Client: What is the starting design, and how does it sit on its target?

Consultant: It is a nanobody, numbered here sequentially along its chain, and it has no reliably predicted placement on the target, the enamine deaminase RidA from Bacteroidota. Every structure and outcome we discuss is computed, not measured.

Client: These are the sequences I have.

Target: MERITVLAIVLLTIANLRAQEKTEKNMERKEINPWTWQDERHYAQAIEVKNPERTLYISGQTAIDANGISSTADFKSQLLLSIANLEEVLVKAGYKNTDITRITLYTTSFDELGQNFGTIQEWIVSNNIRTAITVVEVSKLFETTVVELEATAAK

Starting nanobody: QVQLQESGGGLVQAGGSLRLSCAASGTIVSKYDMGWYRQAPGKQREWVAGILIGGSTKYADFVKGRFTISRDNAKNTVFLQMNSLKPEDTAVYYCNRMPLLFEKELDPWGKGTQVTVSS

In silico complex, binder last:
């Protein structure tokens, strides 16, 4: 009885330590860049995530307010609101900006985006976001919106 | 039209420091993301550091922690403080605005400033 009880306690302790160690060591994020030319543009060619505990797939965030009203403001104002909406989703889900692994940016105008892309790059750099990025020009977005941010996060 | 003049290079021993300057004319450095680049003989020019319009800074992995980029808008000048220099930092250093999104054309490159780090 004593030998069985001691062995069971030791085995449970070892299992708990290994489970804790595995949890602390299993999730990894790795930036994969075969080249360096993209470094000045502040994105990665790929983000590898191994063994995340949680993954968040975020619907495209546009310049739509909390009441569902699409903005008619200028491009920069819409971009800032879209970022704010993305961050609100992250916060509600219990994620941080640094958990973002992929961003897809849709716009109705590359010219307008080009004039305002510094806003998105400043957001990425100041929040230490290490992410893959895709940027696409599309014919239309929902209603009056001109920019949309789709993201994936993992932690 | 746009002229970028780099200065402050020289010969320095490993572990030493240099401060590079980039004086601009025909453009306003506070209106663009500004970067430092370098080119060693036989190699492609590579990005070193950047300072964004909003003031955030970012560095290539090979210089992070050793170099500091800054900007003096009143003097229309960008700086690169280089500490703990290594022989592999030997290159001609250039400044320019950094490309945005699909932008492919930068301003005409200046002559650069030679940095030579002896071991």

Does p.Met98Glu, in the binder's CDR3, undermine the starting design?

Consultant: Yes, it is predicted to do worse. The substitution trades a flexible hydrophobic side chain for an acid, but neither version settles into a dependable pose, so contacts cannot explain the drop. The start remains our baseline, the best design so far.

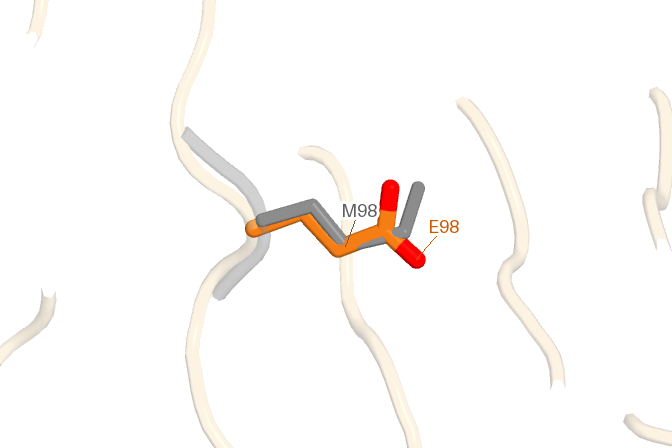
The p.Met98Glu site, with the old binder laid onto the new pose and no target residue near enough to draw; close-ups show old side chains in gray, new ones in orange and target residues in blue. Only one of the repeated predictions is pictured each time, with dashes for its possible hydrogen bonds; the text counts only contacts that most of the models share.

Client: How would you rate p.Lys58Asn in CDR2: helpful, harmful or neutral?

Consultant: Neutral, by prediction. Lys58 has no well-defined contacts, whereas Asn58 rests against the target's His42 and hydrogen-bonds to it. That brings no clear advantage, so the baseline stays.

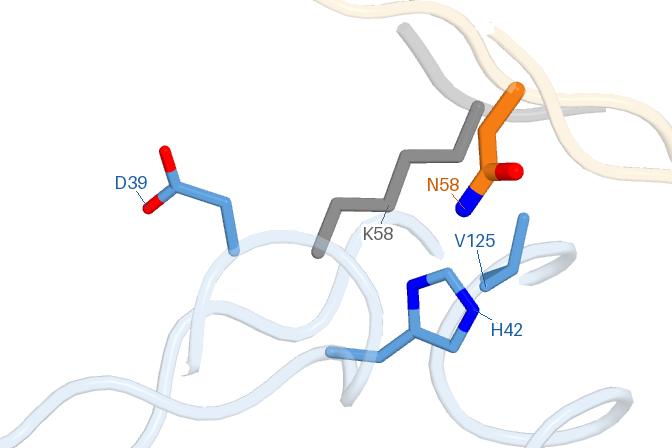
The p.Lys58Asn substitution beside target Asp39, His42 and Val125.

Client: Does p.Asp33Asn/p.Lys58Thr help or hurt?

Consultant: It is predicted to help, and becomes the baseline. Where the start has no settled pose, Asn33 in CDR1 now hydrogen-bonds to the target's Gln121, and Thr58 nestles against its His42 and Val125. An amide can donate a hydrogen bond where aspartate ordinarily cannot, and threonine offers a compact surface, but neither substitution can be credited separately.

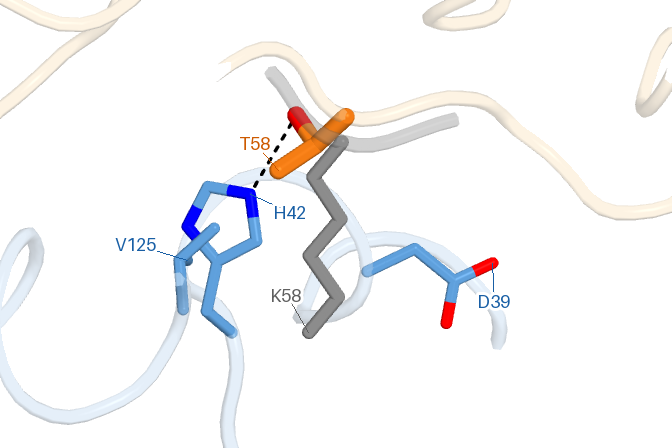
The p.Lys58Thr substitution with target Asp39, His42 and Val125.

Client: Would p.Ser56Ile/p.Thr58Val/p.Leu101Phe leave binding unaffected?

Consultant: No, predicted binding drops sharply. In the baseline, Ser56 hydrogen-bonds to the target's Glu122 and Thr58 touches His42 and Val125. Leu101 in CDR3 lies against the target's Phe117 and Val135, with a backbone hydrogen bond to Arg41. The mutant has no reliable placement. Removing hydroxyls or adding bulk could be responsible; we keep none of these substitutions.

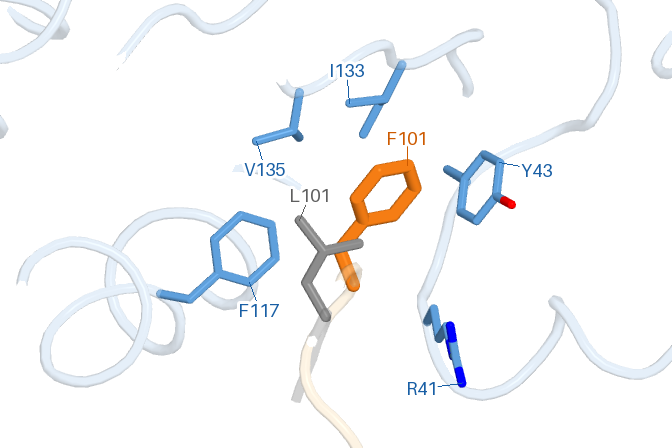
The p.Leu101Phe substitution among target Arg41, Tyr43, Phe117, Ile133 and Val135.

Client: Does p.Pro99Leu undermine what the baseline does well?

Consultant: Yes, severely, according to the prediction. Pro99 sits against the target's Glu40 and Arg41, while with leucine the pose becomes uncertain. Proline restricts the backbone, so it may be holding this version of CDR3 in a useful shape. Pro99 stays.

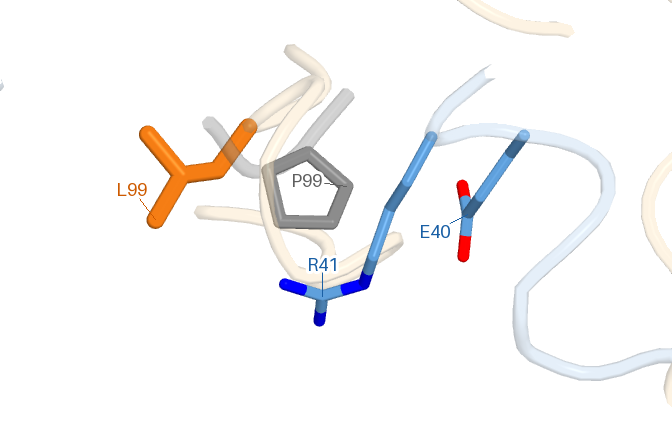
The p.Pro99Leu mutant laid onto the earlier design's pose, near target Glu40 and Arg41.

Client: What is your rating for p.Leu52Tyr in CDR2?

Consultant: Harmful, in the model, so it is dropped. Tyrosine touches the target's Gln121 and Val125 just as leucine does, but the binder's Met98 loses contact with Glu40. The larger ring may shift how the binder sits without finding any new partner.

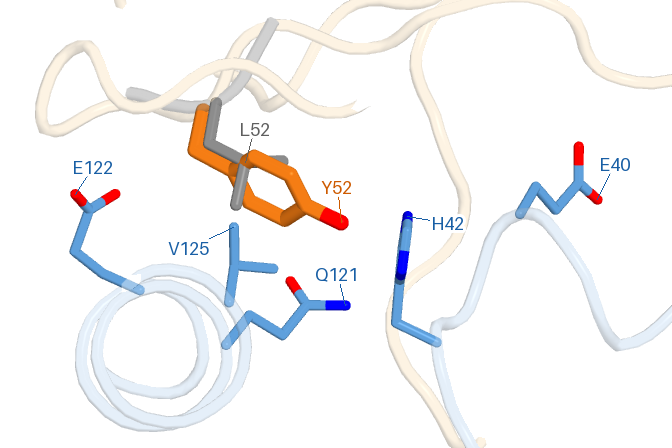
The p.Leu52Tyr substitution with target Glu40, His42, Gln121, Glu122 and Val125.

Client: On the present baseline, does p.Met98Glu help or hurt?

Consultant: Here it is predicted to help, and we carry it forward. Met98 leans on the target's Glu40, whereas Glu98 hydrogen-bonds to His42. The binder's Leu100 also gains contact with Gly114 and Phe117, and its Phe102 with Phe117. Since the same substitution hurts the starting design, I infer that the acid pays off only when the rest of the binder positions it suitably.

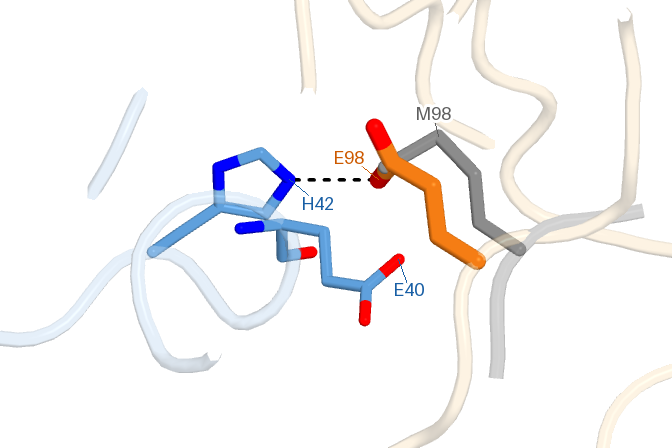
The p.Met98Glu substitution beside target Glu40 and His42.

Client: Is it true that p.Leu106Lys in CDR3 makes no difference to binding?

Consultant: No, binding is expected to rise. Leu106 has no consistent partner, but lysine's long, positively charged side chain forms a salt bridge with the target's Glu40. That plausibly outweighs the binder's Leu100 losing touch with Gly114. Lys106 joins the baseline.

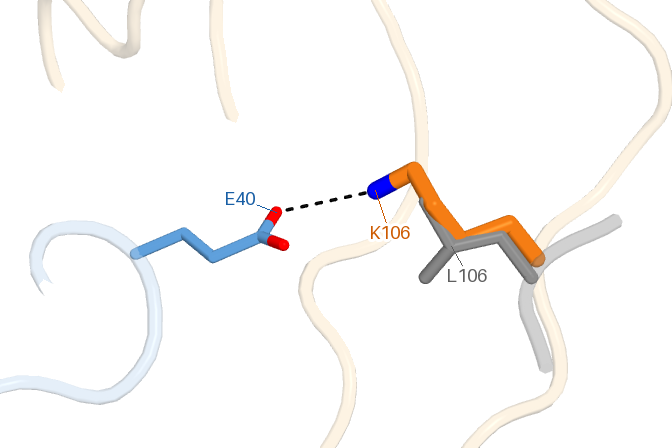
The p.Leu106Lys substitution with target Glu40.

Client: Does p.Leu52Tyr/p.Ser56Thr undermine that baseline?

Consultant: Yes, the predicted loss is large. Tyr52 keeps leucine's contacts with the target's Gln121, Glu122 and Val125 and adds a hydrogen bond to His42. Thr56 preserves serine's hydrogen bond to Glu122, though it rests against that residue instead of Val125. Further contacts appear elsewhere, including a bond from the binder's Gly54 backbone to Glu122, so the contacts do not explain the result. We discard both.

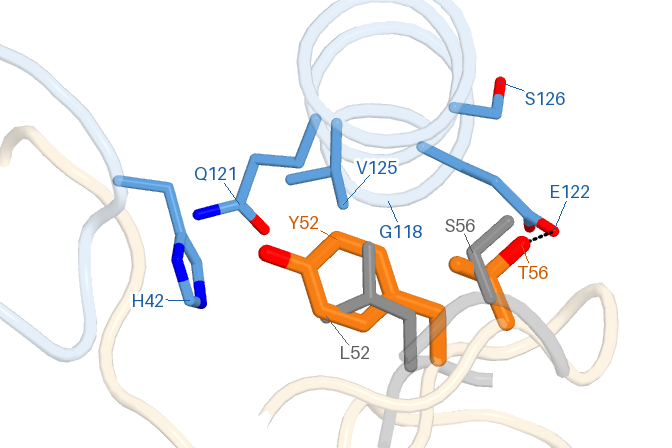
The p.Leu52Tyr/p.Ser56Thr mutant near target His42, Gln121, Glu122, Val125 and Ser126.

Client: Would you call p.Leu101Ile helpful, harmful or neutral?

Consultant: Neutral, as modelled. Isoleucine retains leucine's backbone hydrogen bond to the target's Arg41 and its contacts with Tyr43, Phe117 and Val135, and also reaches Ile133. The binder's Gly54 and Leu100 pick up contacts too, without a clear benefit. This largely hydrophobic patch seems to accept either isomer, and the baseline keeps leucine.

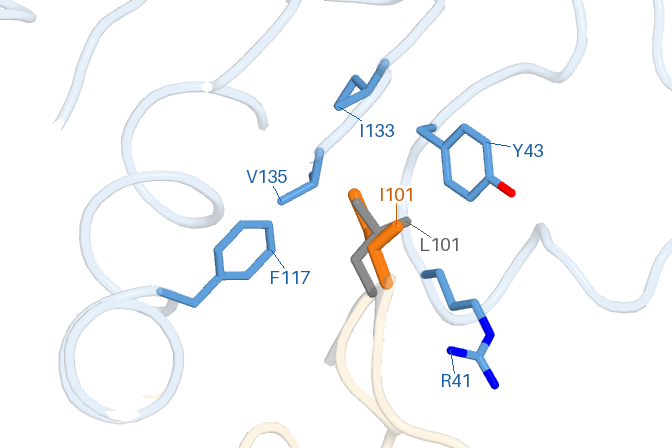
The p.Leu101Ile substitution among target Arg41, Tyr43, Phe117, Ile133 and Val135.

Client: Does p.Leu52Gln/p.Gly54Arg help or hurt?

Consultant: It hurts badly in the prediction. Leu52 lies along the target's helix at Gln121, Glu122 and Val125, and Gly54 only grazes Glu122. Arginine might seem a natural partner for that acid, yet the mutant has no dependable pose. Lost hydrophobic contact or crowding where glycine sits could each be the cause. Neither substitution is kept.

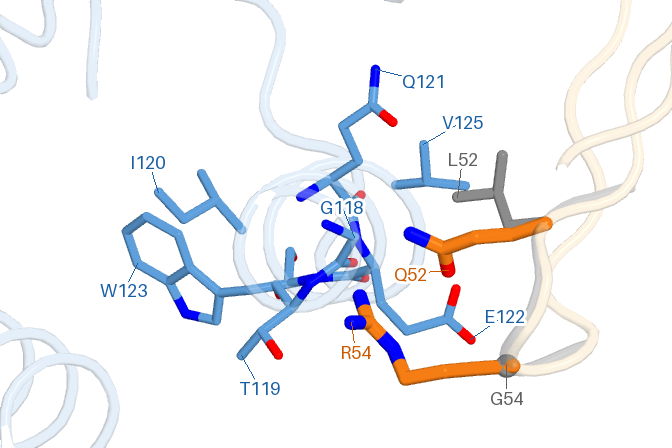
The p.Leu52Gln/p.Gly54Arg mutant laid onto the earlier design's pose, near target Gly118, Gln121, Glu122 and Val125.

Client: Would binding be unaffected by p.Glu98Met/p.Leu100Trp/p.Lys106Leu?

Consultant: No, it is predicted to fall. Met98 touches the target's Glu40 and His42 but cannot reproduce glutamate's hydrogen bond, and Leu106 gives up the salt bridge. Trp100 loses leucine's backbone bond to Arg41 and spreads from Phe117 onto Leu113 and Gly114, the same residues that the binder's Phe102 now loses. Tryptophan may displace that neighbor, but with two helpful substitutions also reversed, it cannot be singled out. The baseline stands.

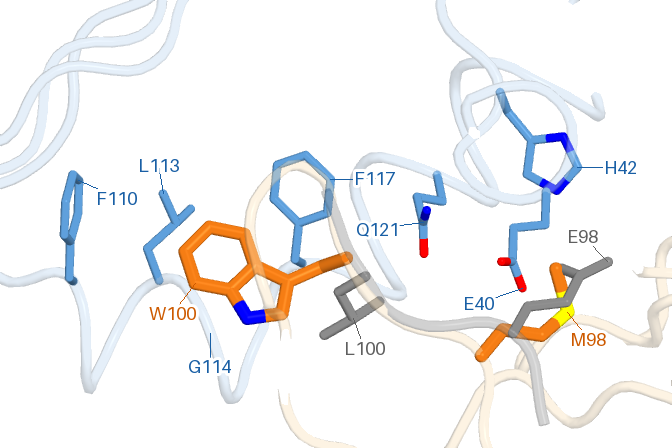
The p.Glu98Met and p.Leu100Trp substitutions with target Glu40, His42, Leu113, Gly114 and Phe117.

Client: Does p.Phe102Asn undermine the baseline's hold on the target?

Consultant: Yes, the modelled decline is steep. Phe102 covers the target's Leu113, Gly114 and Phe117, and with asparagine the binder has no trustworthy placement. A small polar amide is probably a poor replacement for a broad ring on this nonpolar surface. We keep phenylalanine.

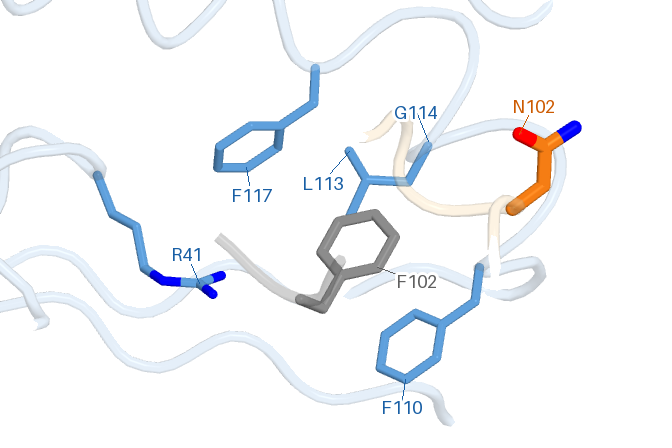
The p.Phe102Asn mutant laid onto the earlier design's pose, near target Phe110, Leu113, Gly114 and Phe117.

Client: How do you rate p.Leu52Asp/p.Ser56Ala/p.Phe102Ile?

Consultant: Very harmful, by prediction, and it is set aside. The pose becomes uncertain, leaving none of the old contacts assured. Asp52 puts an acid where leucine meets the target's Glu122 and Val125, Ala56 lacks the hydroxyl that bonds to Glu122, and Ile102 removes the ring beside Phe117. Any of these could contribute.

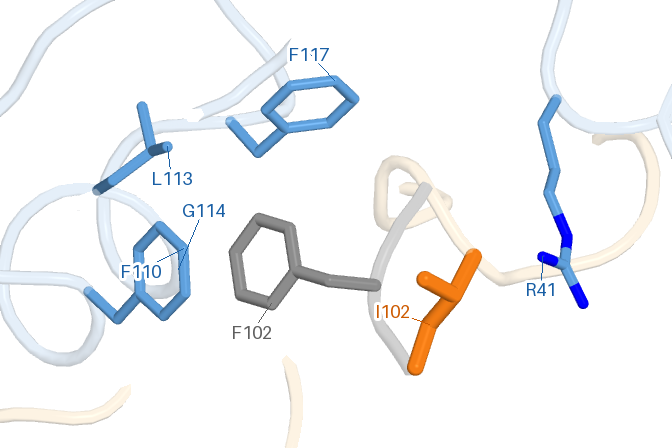
The p.Phe102Ile substitution with target Arg41, Phe110, Leu113, Gly114 and Phe117.

Client: Does p.Pro99Leu/p.Leu100Asp/p.Leu101Ile help or hurt?

Consultant: It is predicted to help, and becomes the baseline. Leu99 replaces proline's contacts at the target's Glu40 and Arg41 with a backbone hydrogen bond to Glu40; unlike proline, it has a backbone NH to donate. Asp100 still touches Phe117, while Ile101 keeps only Val135. Binder positions 100, 101 and 103 lose their backbone bonds to Arg41, but Glu98 gains contact with Glu40 and Phe102 with Phe110.

This suggests the loop settles differently. Leu99 alone is very harmful on an earlier baseline and Ile101 alone is neutral, so the gain belongs to the combination in this setting.

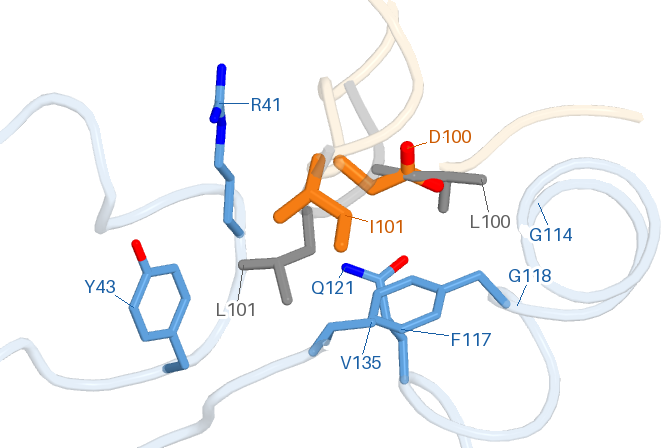
The p.Leu100Asp and p.Leu101Ile substitutions with target Arg41, Tyr43, Phe117 and Val135.

Client: Is it true that p.Leu99Phe/p.Asp100Asn leaves binding as it is?

Consultant: No, predicted binding drops, so neither is kept. Phe99 retains the backbone bond to the target's Glu40 and adds contact with Glu40 and Arg41, while the binder's Leu52 and Thr58 reach His42. Asn100, however, scarcely brushes Phe117, which aspartate rests against. That may matter, but the contacts give no firm explanation.

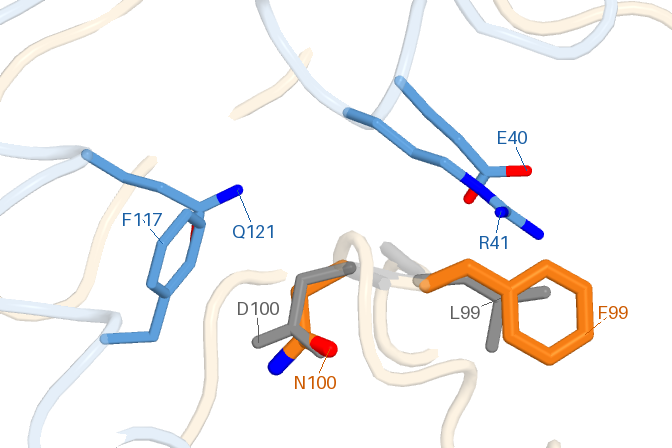
The p.Leu99Phe/p.Asp100Asn mutant beside target Glu40, Arg41, Phe117 and Gln121.

Client: Which design comes out best overall?

Consultant: The one carrying p.Asp33Asn/p.Lys58Thr/p.Met98Glu/p.Pro99Leu/p.Leu100Asp/p.Leu101Ile/p.Leu106Lys. It is predicted to do far better than the start, with a confidently modelled interface.

Final nanobody: QVQLQESGGGLVQAGGSLRLSCAASGTIVSKYNMGWYRQAPGKQREWVAGILIGGSTTYADFVKGRFTISRDNAKNTVFLQMNSLKPEDTAVYYCNRELDIFEKEKDPWGKGTQVTVSS

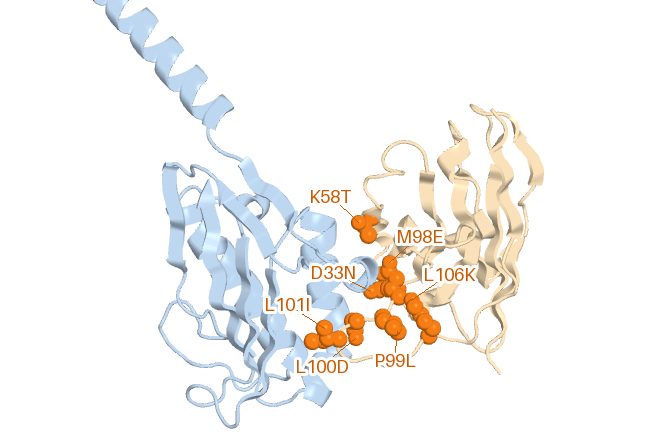
The whole final complex, with the target in pale blue, the binder in pale orange and side chains that differ from the start as orange spheres.

Client: So what does this target want from a binder?

Consultant: Around the target's Glu40 and His42, the predictions favor complementary polar groups: Lys106 for a salt bridge to Glu40, and Glu98, once positioned, for a hydrogen bond to His42. The binder's framework contributes too, though those positions are never varied: Tyr37 hydrogen-bonds to Glu40, Trp47 lies against Asp39, Glu40 and His42, and Asp61 pairs with Arg130.

On the target's Phe110, Leu113, Gly114 and Phe117, they favor an aromatic ring at binder position 102, with an aliphatic residue at 101 against Val135. Along the helix from Gln121 to Ser126, they favor leucine at 52 and compact polar side chains: Asn33 bonding to Gln121, Ser56 bonding to Glu122, and Thr58 against Val125.

They argue against tyrosine at 52 and asparagine at 102 and, less directly, against polar replacements at 52 or removing the hydroxyl at 56. Positions 99 to 101 are best judged together, and extra contacts alone do not promise better predicted binding.